# Substitutions in a nanobody against the Dph4 DPH-type MB domain

The surface covered by this nanobody combines helices, a loop and several strands, with acidic side chains scattered among nonpolar ones. It belongs to the DPH-type MB domain of diphthamide biosynthesis protein 4 (Dph4) from Candida glabrata.

Target sequence: GLDEFNLDEFEFNEEKLEYVMTCPRCQSGGGFVLSEDMLEECIEDGLTESEEQGYQVLTQCTACSLWLKVNFF

Starting nanobody: QWQLVESGGGLVQAGGSLRLSCTASGFTFSTDDTAWYRQTAGNEREWVAFISTGGDTDYAKSVKGRFTISRDNAKNTVYLQMNSLKPEDTAVYYCATFPRSRRYNIIFIYWGQGTPVTVSS

Folding the sequences together gives this model.
């Protein structure tokens, strides 16, 4: 299965309004970037079972193409 | 209101068959990759079967040869035909769809509510 992380495990860059995480496979420091705009698109589509489960997205490392599952509320 | 609705679950004797359905209501998922998962008490959801937008399929080793995933785009429905059922197939079965963002390199995950399957010995 895919490696799974919560959004609170990402570092938040206040200047760019982006959540950033180092890729666990290739160690790229900016391997995963989730902007507030990306997360808003997920929320606006409303594709979640309940507030308690929150939202889930799959995102891909920009360097090595590893996919991760990221949970957020 | 948008929903993924599973149906077809129930109680069945070992060796029997069930056909689960996953129908989208309020949206069309015929171009999405779709999968079935199952969950037993105290465990994480376990992947069962996958069908791509192009119709390619894949299965977990524990169900290969017994389960068949298929899609009927005219009915906006994905099926899981479960044959030769065993007590260890007892679980809540969930369908999931994976629509792609039009603007970003991300994939959303949308879950149904689940349909319980009990296989008695």
């Amino acid at each position: 299965g895919l490696d799974e992380f919560n959004l609170d495990e990402f570092e938040f860059n206040e200047e760019k309004l982006e959540y950033v995480m180092t890729c666990p496979r290739c160690q790229s420091g900016g391997g995963f970037v989730l902007s507030e705009d990306m997360l808003e698109e997920c929320i606006e589509d409303g594709l979640t079972e309940s507030e308690e489960q929150g939202y889930q997205v799959l995102t891909q490392c920009t360097a090595c193409s590893l996919w991760l599952k990221v949970n957020f509320f | 209101q948008w929903q993924l609705v599973e149906s077809g679950g129930g109680l069945v004797q070992a060796g029997g068959s069930l056909r689960l359905s996953c129908t989208a209501s309020g949206f069309t998922f015929s171009t999405d990759d779709t999968a079935w998962y199952r969950q037993t008490a105290g465990n994480e959801r376990e992947w069962v079967a996958f069908i791509s937008t192009g119709g390619d399929t894949d299965y977990a080793k524990s169900v290969k040869g017994r389960f068949t995933i298929s899609r009927d785009n005219a009915k906006n429905t994905v099926y899981l035909q479960m044959n030769s059922l065993k007590p260890e197939d007892t679980a809540v079965y969930y369908c999931a769809t994976f629509p792609r963002s039009r603007r970003y390199n991300i994939i959303f995950i949308y879950w149904g509510q689940g349909t319980p399957v009990t296989v008695s010995s």

No binding measurements enter this account; every structure and outcome was predicted. Numbering is sequential along each chain and follows no antibody scheme. Each variant was made from, and compared with, the working design, meaning the best binder so far. Substitutions lay in the binder's third complementarity-determining region (CDR3) unless noted. The starting nanobody could not be placed reliably on the target.

## Y104->F and F108->M

The predicted verdict on Y104->F with F108->M was detrimental. One substitution removed a hydroxyl, and the other exchanged a ring for a flexible thioether. Neither parent nor variant had a dependable pose, so contacts could not explain the loss.

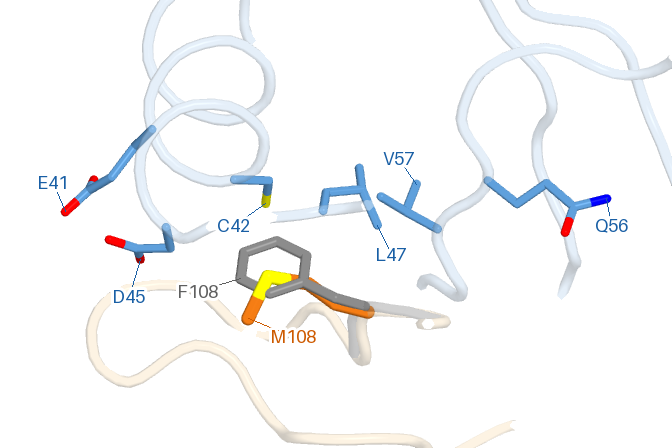
F108->M is shown with target E41, C42 and V57, with the old side chain gray, the new one orange and target residues blue. Throughout, dashed lines are the polar contacts of just the one model drawn; a bond that most other predictions lack is treated as absent in the text.

## N105->L, I107->V and F108->K

According to the prediction, the variant with N105->L, I107->V and F108->K bound worse than the working design. It lost an amide, shortened a branched side chain and put a charge in place of a ring. Its placement remained uncertain.

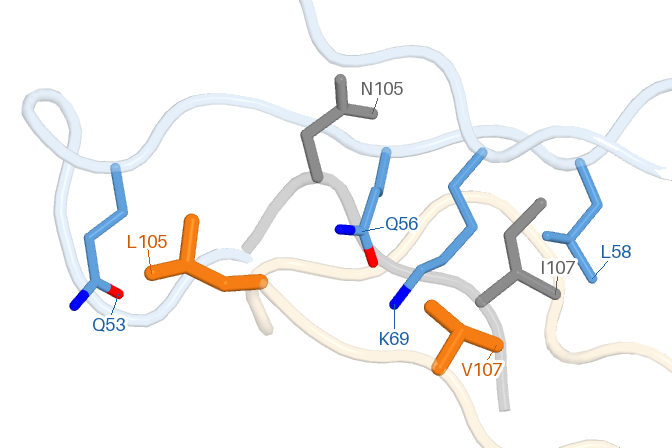
I107->V and N105->L are shown with target Q56, L58 and K69, the old binder superimposed on the new pose.

## R103->T, Y104->F and N105->P

When R103->T, Y104->F and N105->P were introduced, the modelled complex was weaker. Removing a charge and a hydroxyl while constraining the backbone with proline yielded no clear binding mode.

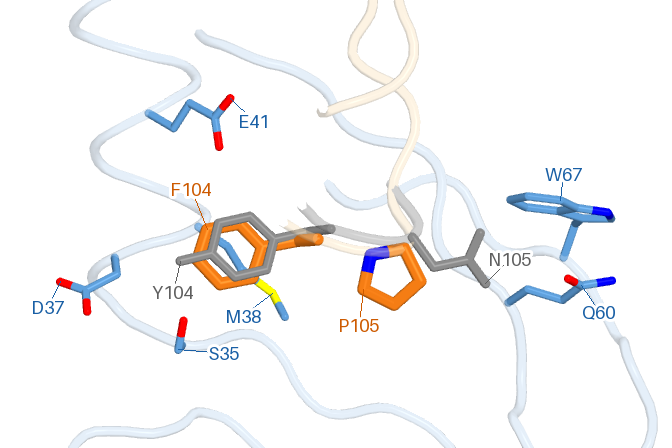
Y104->F and N105->P are shown with target D37, M38, E41 and Q60.

## P99->V and Y104->N

Predicted binding strength with P99->V and Y104->N seemed lower than for the working design. Valine relaxed a backbone constraint, and asparagine replaced a broad ring with a small polar group. The pose was too doubtful to show which mattered.

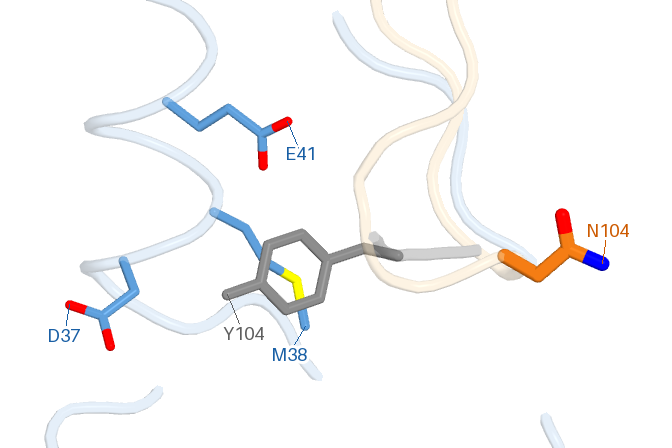
Y104->N is shown with target D37, M38 and E41.

## N105->L, I109->M and Y110->F

The combination of N105->L, I109->M and Y110->F was computed to be detrimental. It removed two polar groups and the branching at position 109, again without settling the binder on the target.

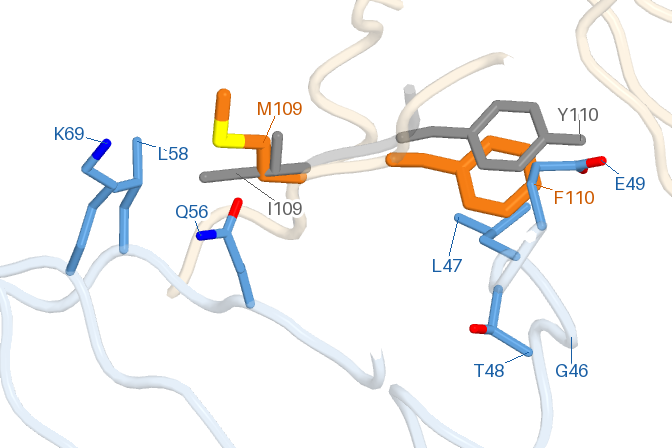
Y110->F and I109->M are shown with target L47, Q56 and L58.

## R102->E and F108->M

The variant with R102->E and F108->M was predicted to bind much like the working design and was not kept. It did, however, have an interpretable pose. Binder M108 lay against target C42, a reasonable pairing of sulfur-containing side chains, while the reversed charge at binder E102 found no lasting partner.

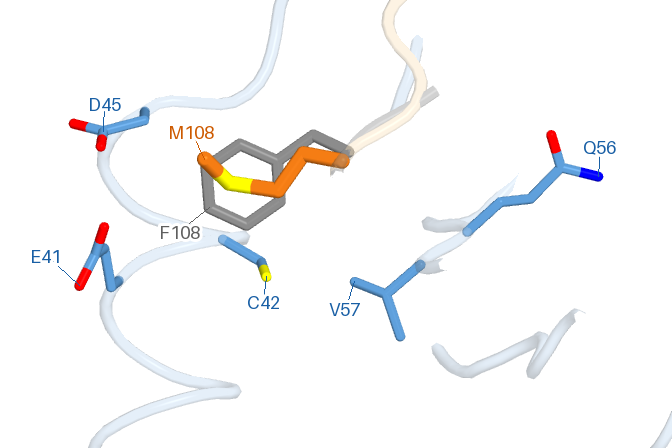
F108->M is shown with target E41, C42 and V57.

## N105->W, F108->K and Y110->F

With N105->W, F108->K and Y110->F, the predicted complex was weaker. The variant gained a bulky indole and a charge, lost a hydroxyl, and had no trustworthy pose. Lysine at position 108 had now accompanied two losses, although never alone.

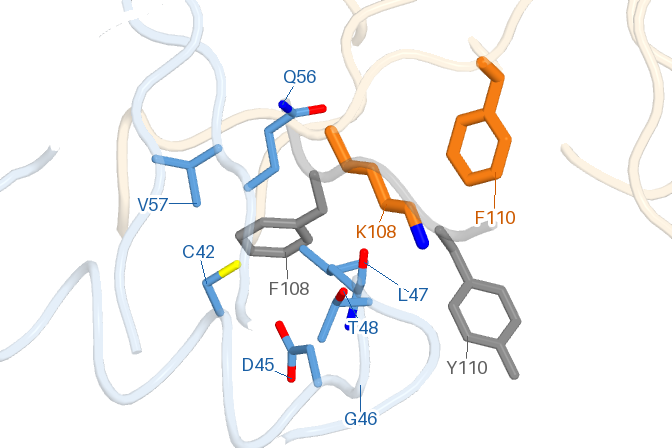
F108->K and Y110->F are shown with target C42, D45 and L47.

## P99->H and Y104->F

Computed binding strength with P99->H and Y104->F was higher, and this variant became the working design. Binder F104 rested on target D37 and M38, where methionine offers a ring a nonpolar surface. Binder H99 made no persistent contact, although replacing proline might have let the loop rearrange. Y104->F had also appeared in two losing variants, so the gain could be assigned only to the pair.

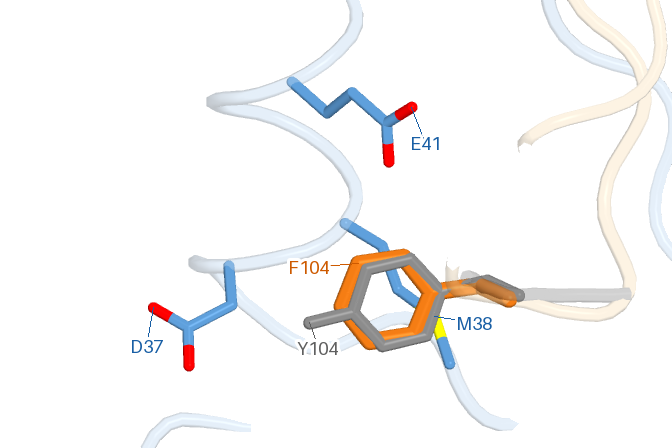
Y104->F is shown with target D37, M38 and E41.

## R100->K, N105->P and F108->M

The predicted effect of R100->K, N105->P and F108->M was inconsequential, and the working design stood. Position 100 had no stable contact with either side chain. Proline gave up the hydrogen bond from binder N105 to target Q60 and only grazed target M38 and T59. Binder F108 had covered target E41, C42 and V57, whereas methionine kept only C42. Other contacts shifted, and new packing of binder Q3 and L4 on target L47 may have offset the losses.

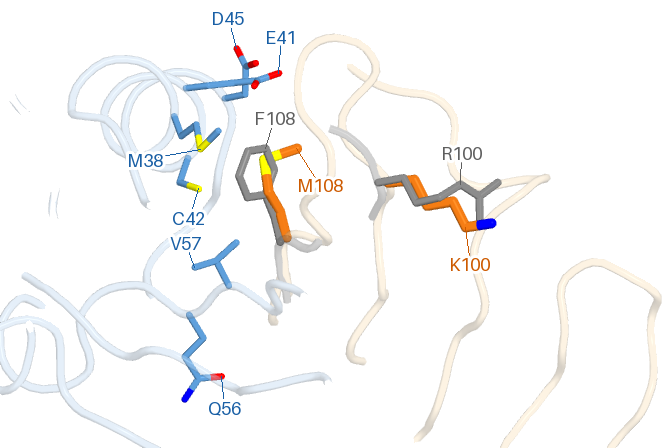
F108->M and R100->K are shown with target M38, E41, C42 and V57.

## F104->I and F108->E

According to the prediction, F104->I with F108->E bound far worse than the working design. The two rings had covered target D37, M38, E41, C42 and V57; without them, the binder could no longer be placed reliably. Glutamate was plausibly repelled by this acidic region, and isoleucine may have fitted poorly, but their effects were not separated.

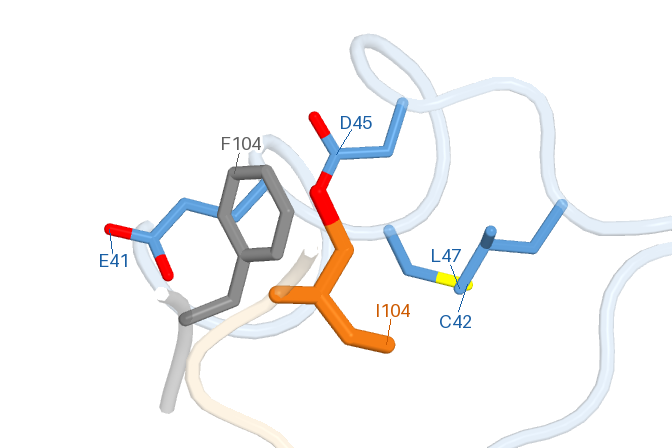
F104->I is shown with target E41, C42, D45 and L47, the old binder superimposed on the new pose.

## F29->I and F108->M

When F29->I in CDR1 and F108->M were introduced, the modelled complex was tighter, and both were carried forward. Position 29 had no regular target partner before or after. Binder M108 retained packing on target E41 and C42 but lost V57. Binder L4 replaced binder F27 against target L47, and binder Y110 lost its hydrogen bond to target D45. These exchanges did not clearly explain the gain, and earlier combinations containing F108->M had brought none.

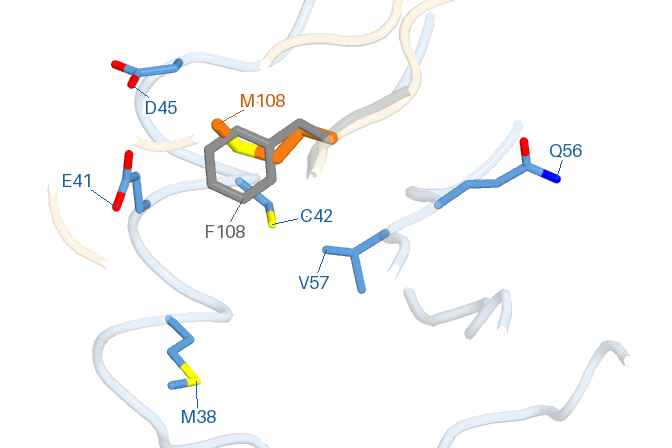
F108->M is shown with target M38, E41, C42 and V57.

## R102->Y, N105->S and I109->L

Expected binding strength with R102->Y, N105->S and I109->L was lower than for the working design. Position 102 still only brushed target E41, and serine lost the hydrogen bond to target Q60. Binder L109 preserved the backbone hydrogen bond and packing with target Q56 but lost isoleucine's contact with target L58. Because an earlier variant had tolerated losing the Q60 bond, the altered shape at position 109 was a plausible contributor.

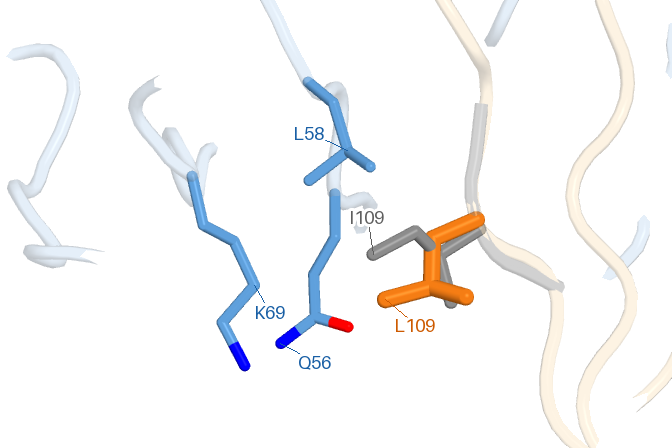
I109->L is shown with target Q56, L58 and K69.

## T34->L, G54->Y and R100->K

The predicted verdict on T34->L in CDR1, G54->Y in CDR2 and R100->K was strongly beneficial, and all three entered the working design. None of these positions consistently touched the target, before or after. Elsewhere, binder framework residue R45 gained a salt bridge to target E49, while binder Q113 left E49. Binder Q1 gained packing on target G46, and binder W2 shifted its packing from target D45 to E44. The benefit was therefore probably indirect, perhaps through larger side chains adjusting the binder's loops and orientation.

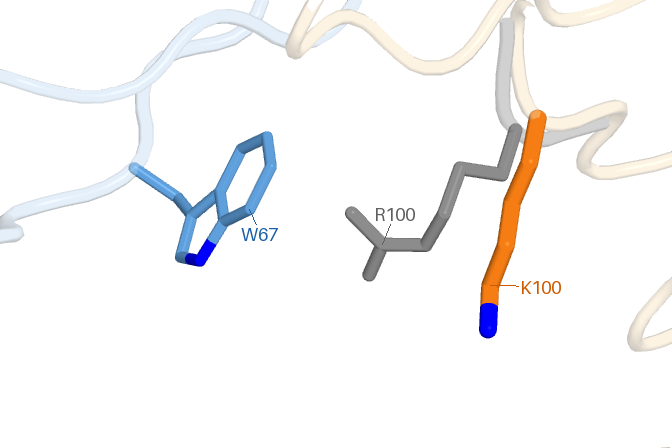
R100->K is shown with target W67.

## K100->R, F104->Y and N105->P

The variant with K100->R, F104->Y and N105->P was predicted to bind about as well as the working design, which was retained. Binder R100 had no stable contact, and Y104 covered target D37, M38 and E41 just as phenylalanine had. Proline again removed the bond to target Q60. Tolerance of both reversions suggested, without proving, that the earlier gains owed more to P99->H and to T34->L or G54->Y.

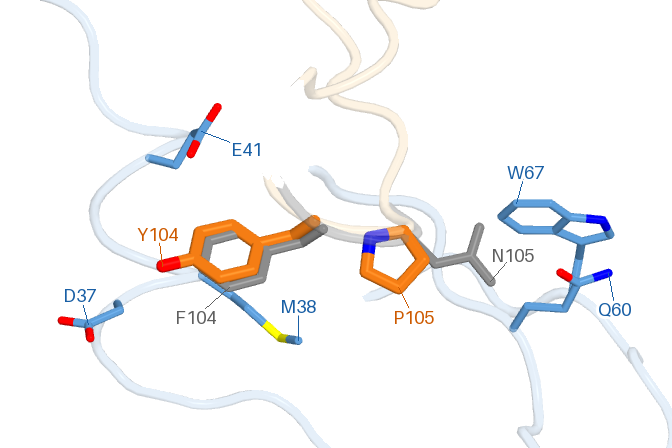
F104->Y and N105->P are shown with target D37, M38, E41 and Q60.

## R103->N and I109->M

With R103->N and I109->M, the computed complex was far weaker. Binder N103 packed against target E41, which arginine had only skimmed. Binder M109 kept its contacts with target Q56 and L58 and added K69, so local contacts did not explain the loss. Farther away, binder Q1 and W2 rearranged, giving up packing on target G46, E44 and L47. Every variant replacing I109 had fared worse, possibly because β-branched isoleucine favors the extended backbone needed for strand pairing.

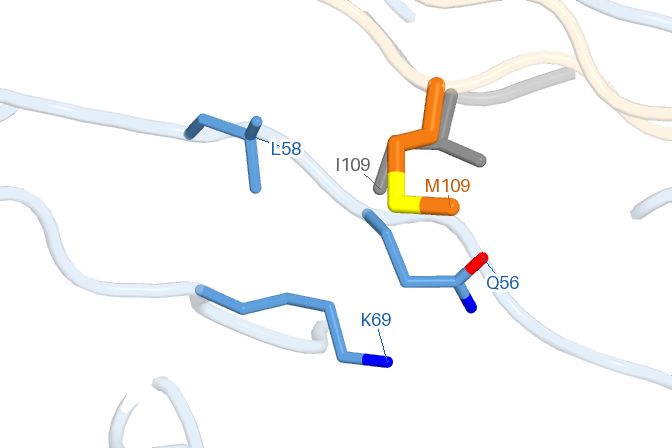
I109->M is shown with target Q56, L58 and K69.

## R102->P and R103->T

Predicted binding strength with R102->P and R103->T seemed level with the working design, and neither was adopted. Both positions made only glancing contact with target E41 before and after. Despite the acidic surface nearby, these arginines apparently contributed little.

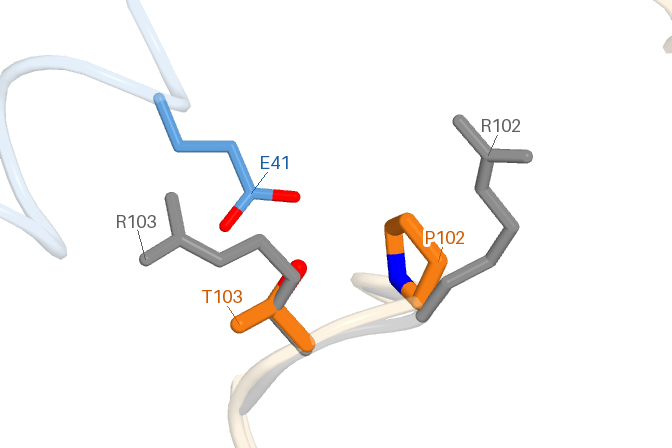
R103->T and R102->P are shown with target E41.

## The resulting design

The best design carried F29->I, T34->L, G54->Y, P99->H, R100->K, Y104->F and F108->M. It was predicted to bind far better than the start, with moderate confidence in its interface.

Final sequence: QWQLVESGGGLVQAGGSLRLSCTASGFTISTDDLAWYRQTAGNEREWVAFISTYGDTDYAKSVKGRFTISRDNAKNTVYLQMNSLKPEDTAVYYCATFHKSRRFNIIMIYWGQGTPVTVSS

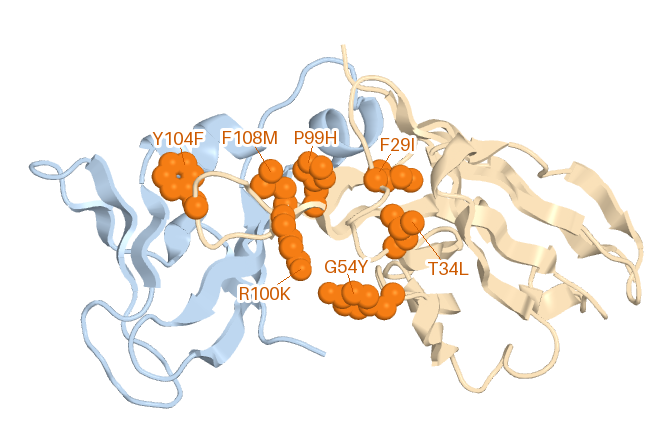
The whole final complex is shown with the target pale blue, the binder pale orange and side chains differing from the start as orange spheres.

## What this target wants from a binder

The predictions favored a CDR3 that pairs with a target strand. Binder I107 and I109 formed backbone hydrogen bonds with target L58 and Q56, respectively, and isoleucine appeared worth keeping at both. Against the target helix, the preferred arrangement was an aromatic ring at binder 104, nonpolar I106, and methionine or phenylalanine at 108. Binder Y110 covered target C42 and L47, while the framework extended the interface through W2 on the target loop, W111 at target E49 and Q56, and positively charged R45 opposite E49.

Binder positions 100, 102, 103 and 105 tolerated some substitutions, and every gain included a position without stable target contact. The predictions argued against charge at 108, loss of the ring at 104 and replacement of I109, although each was tested only alongside other substitutions.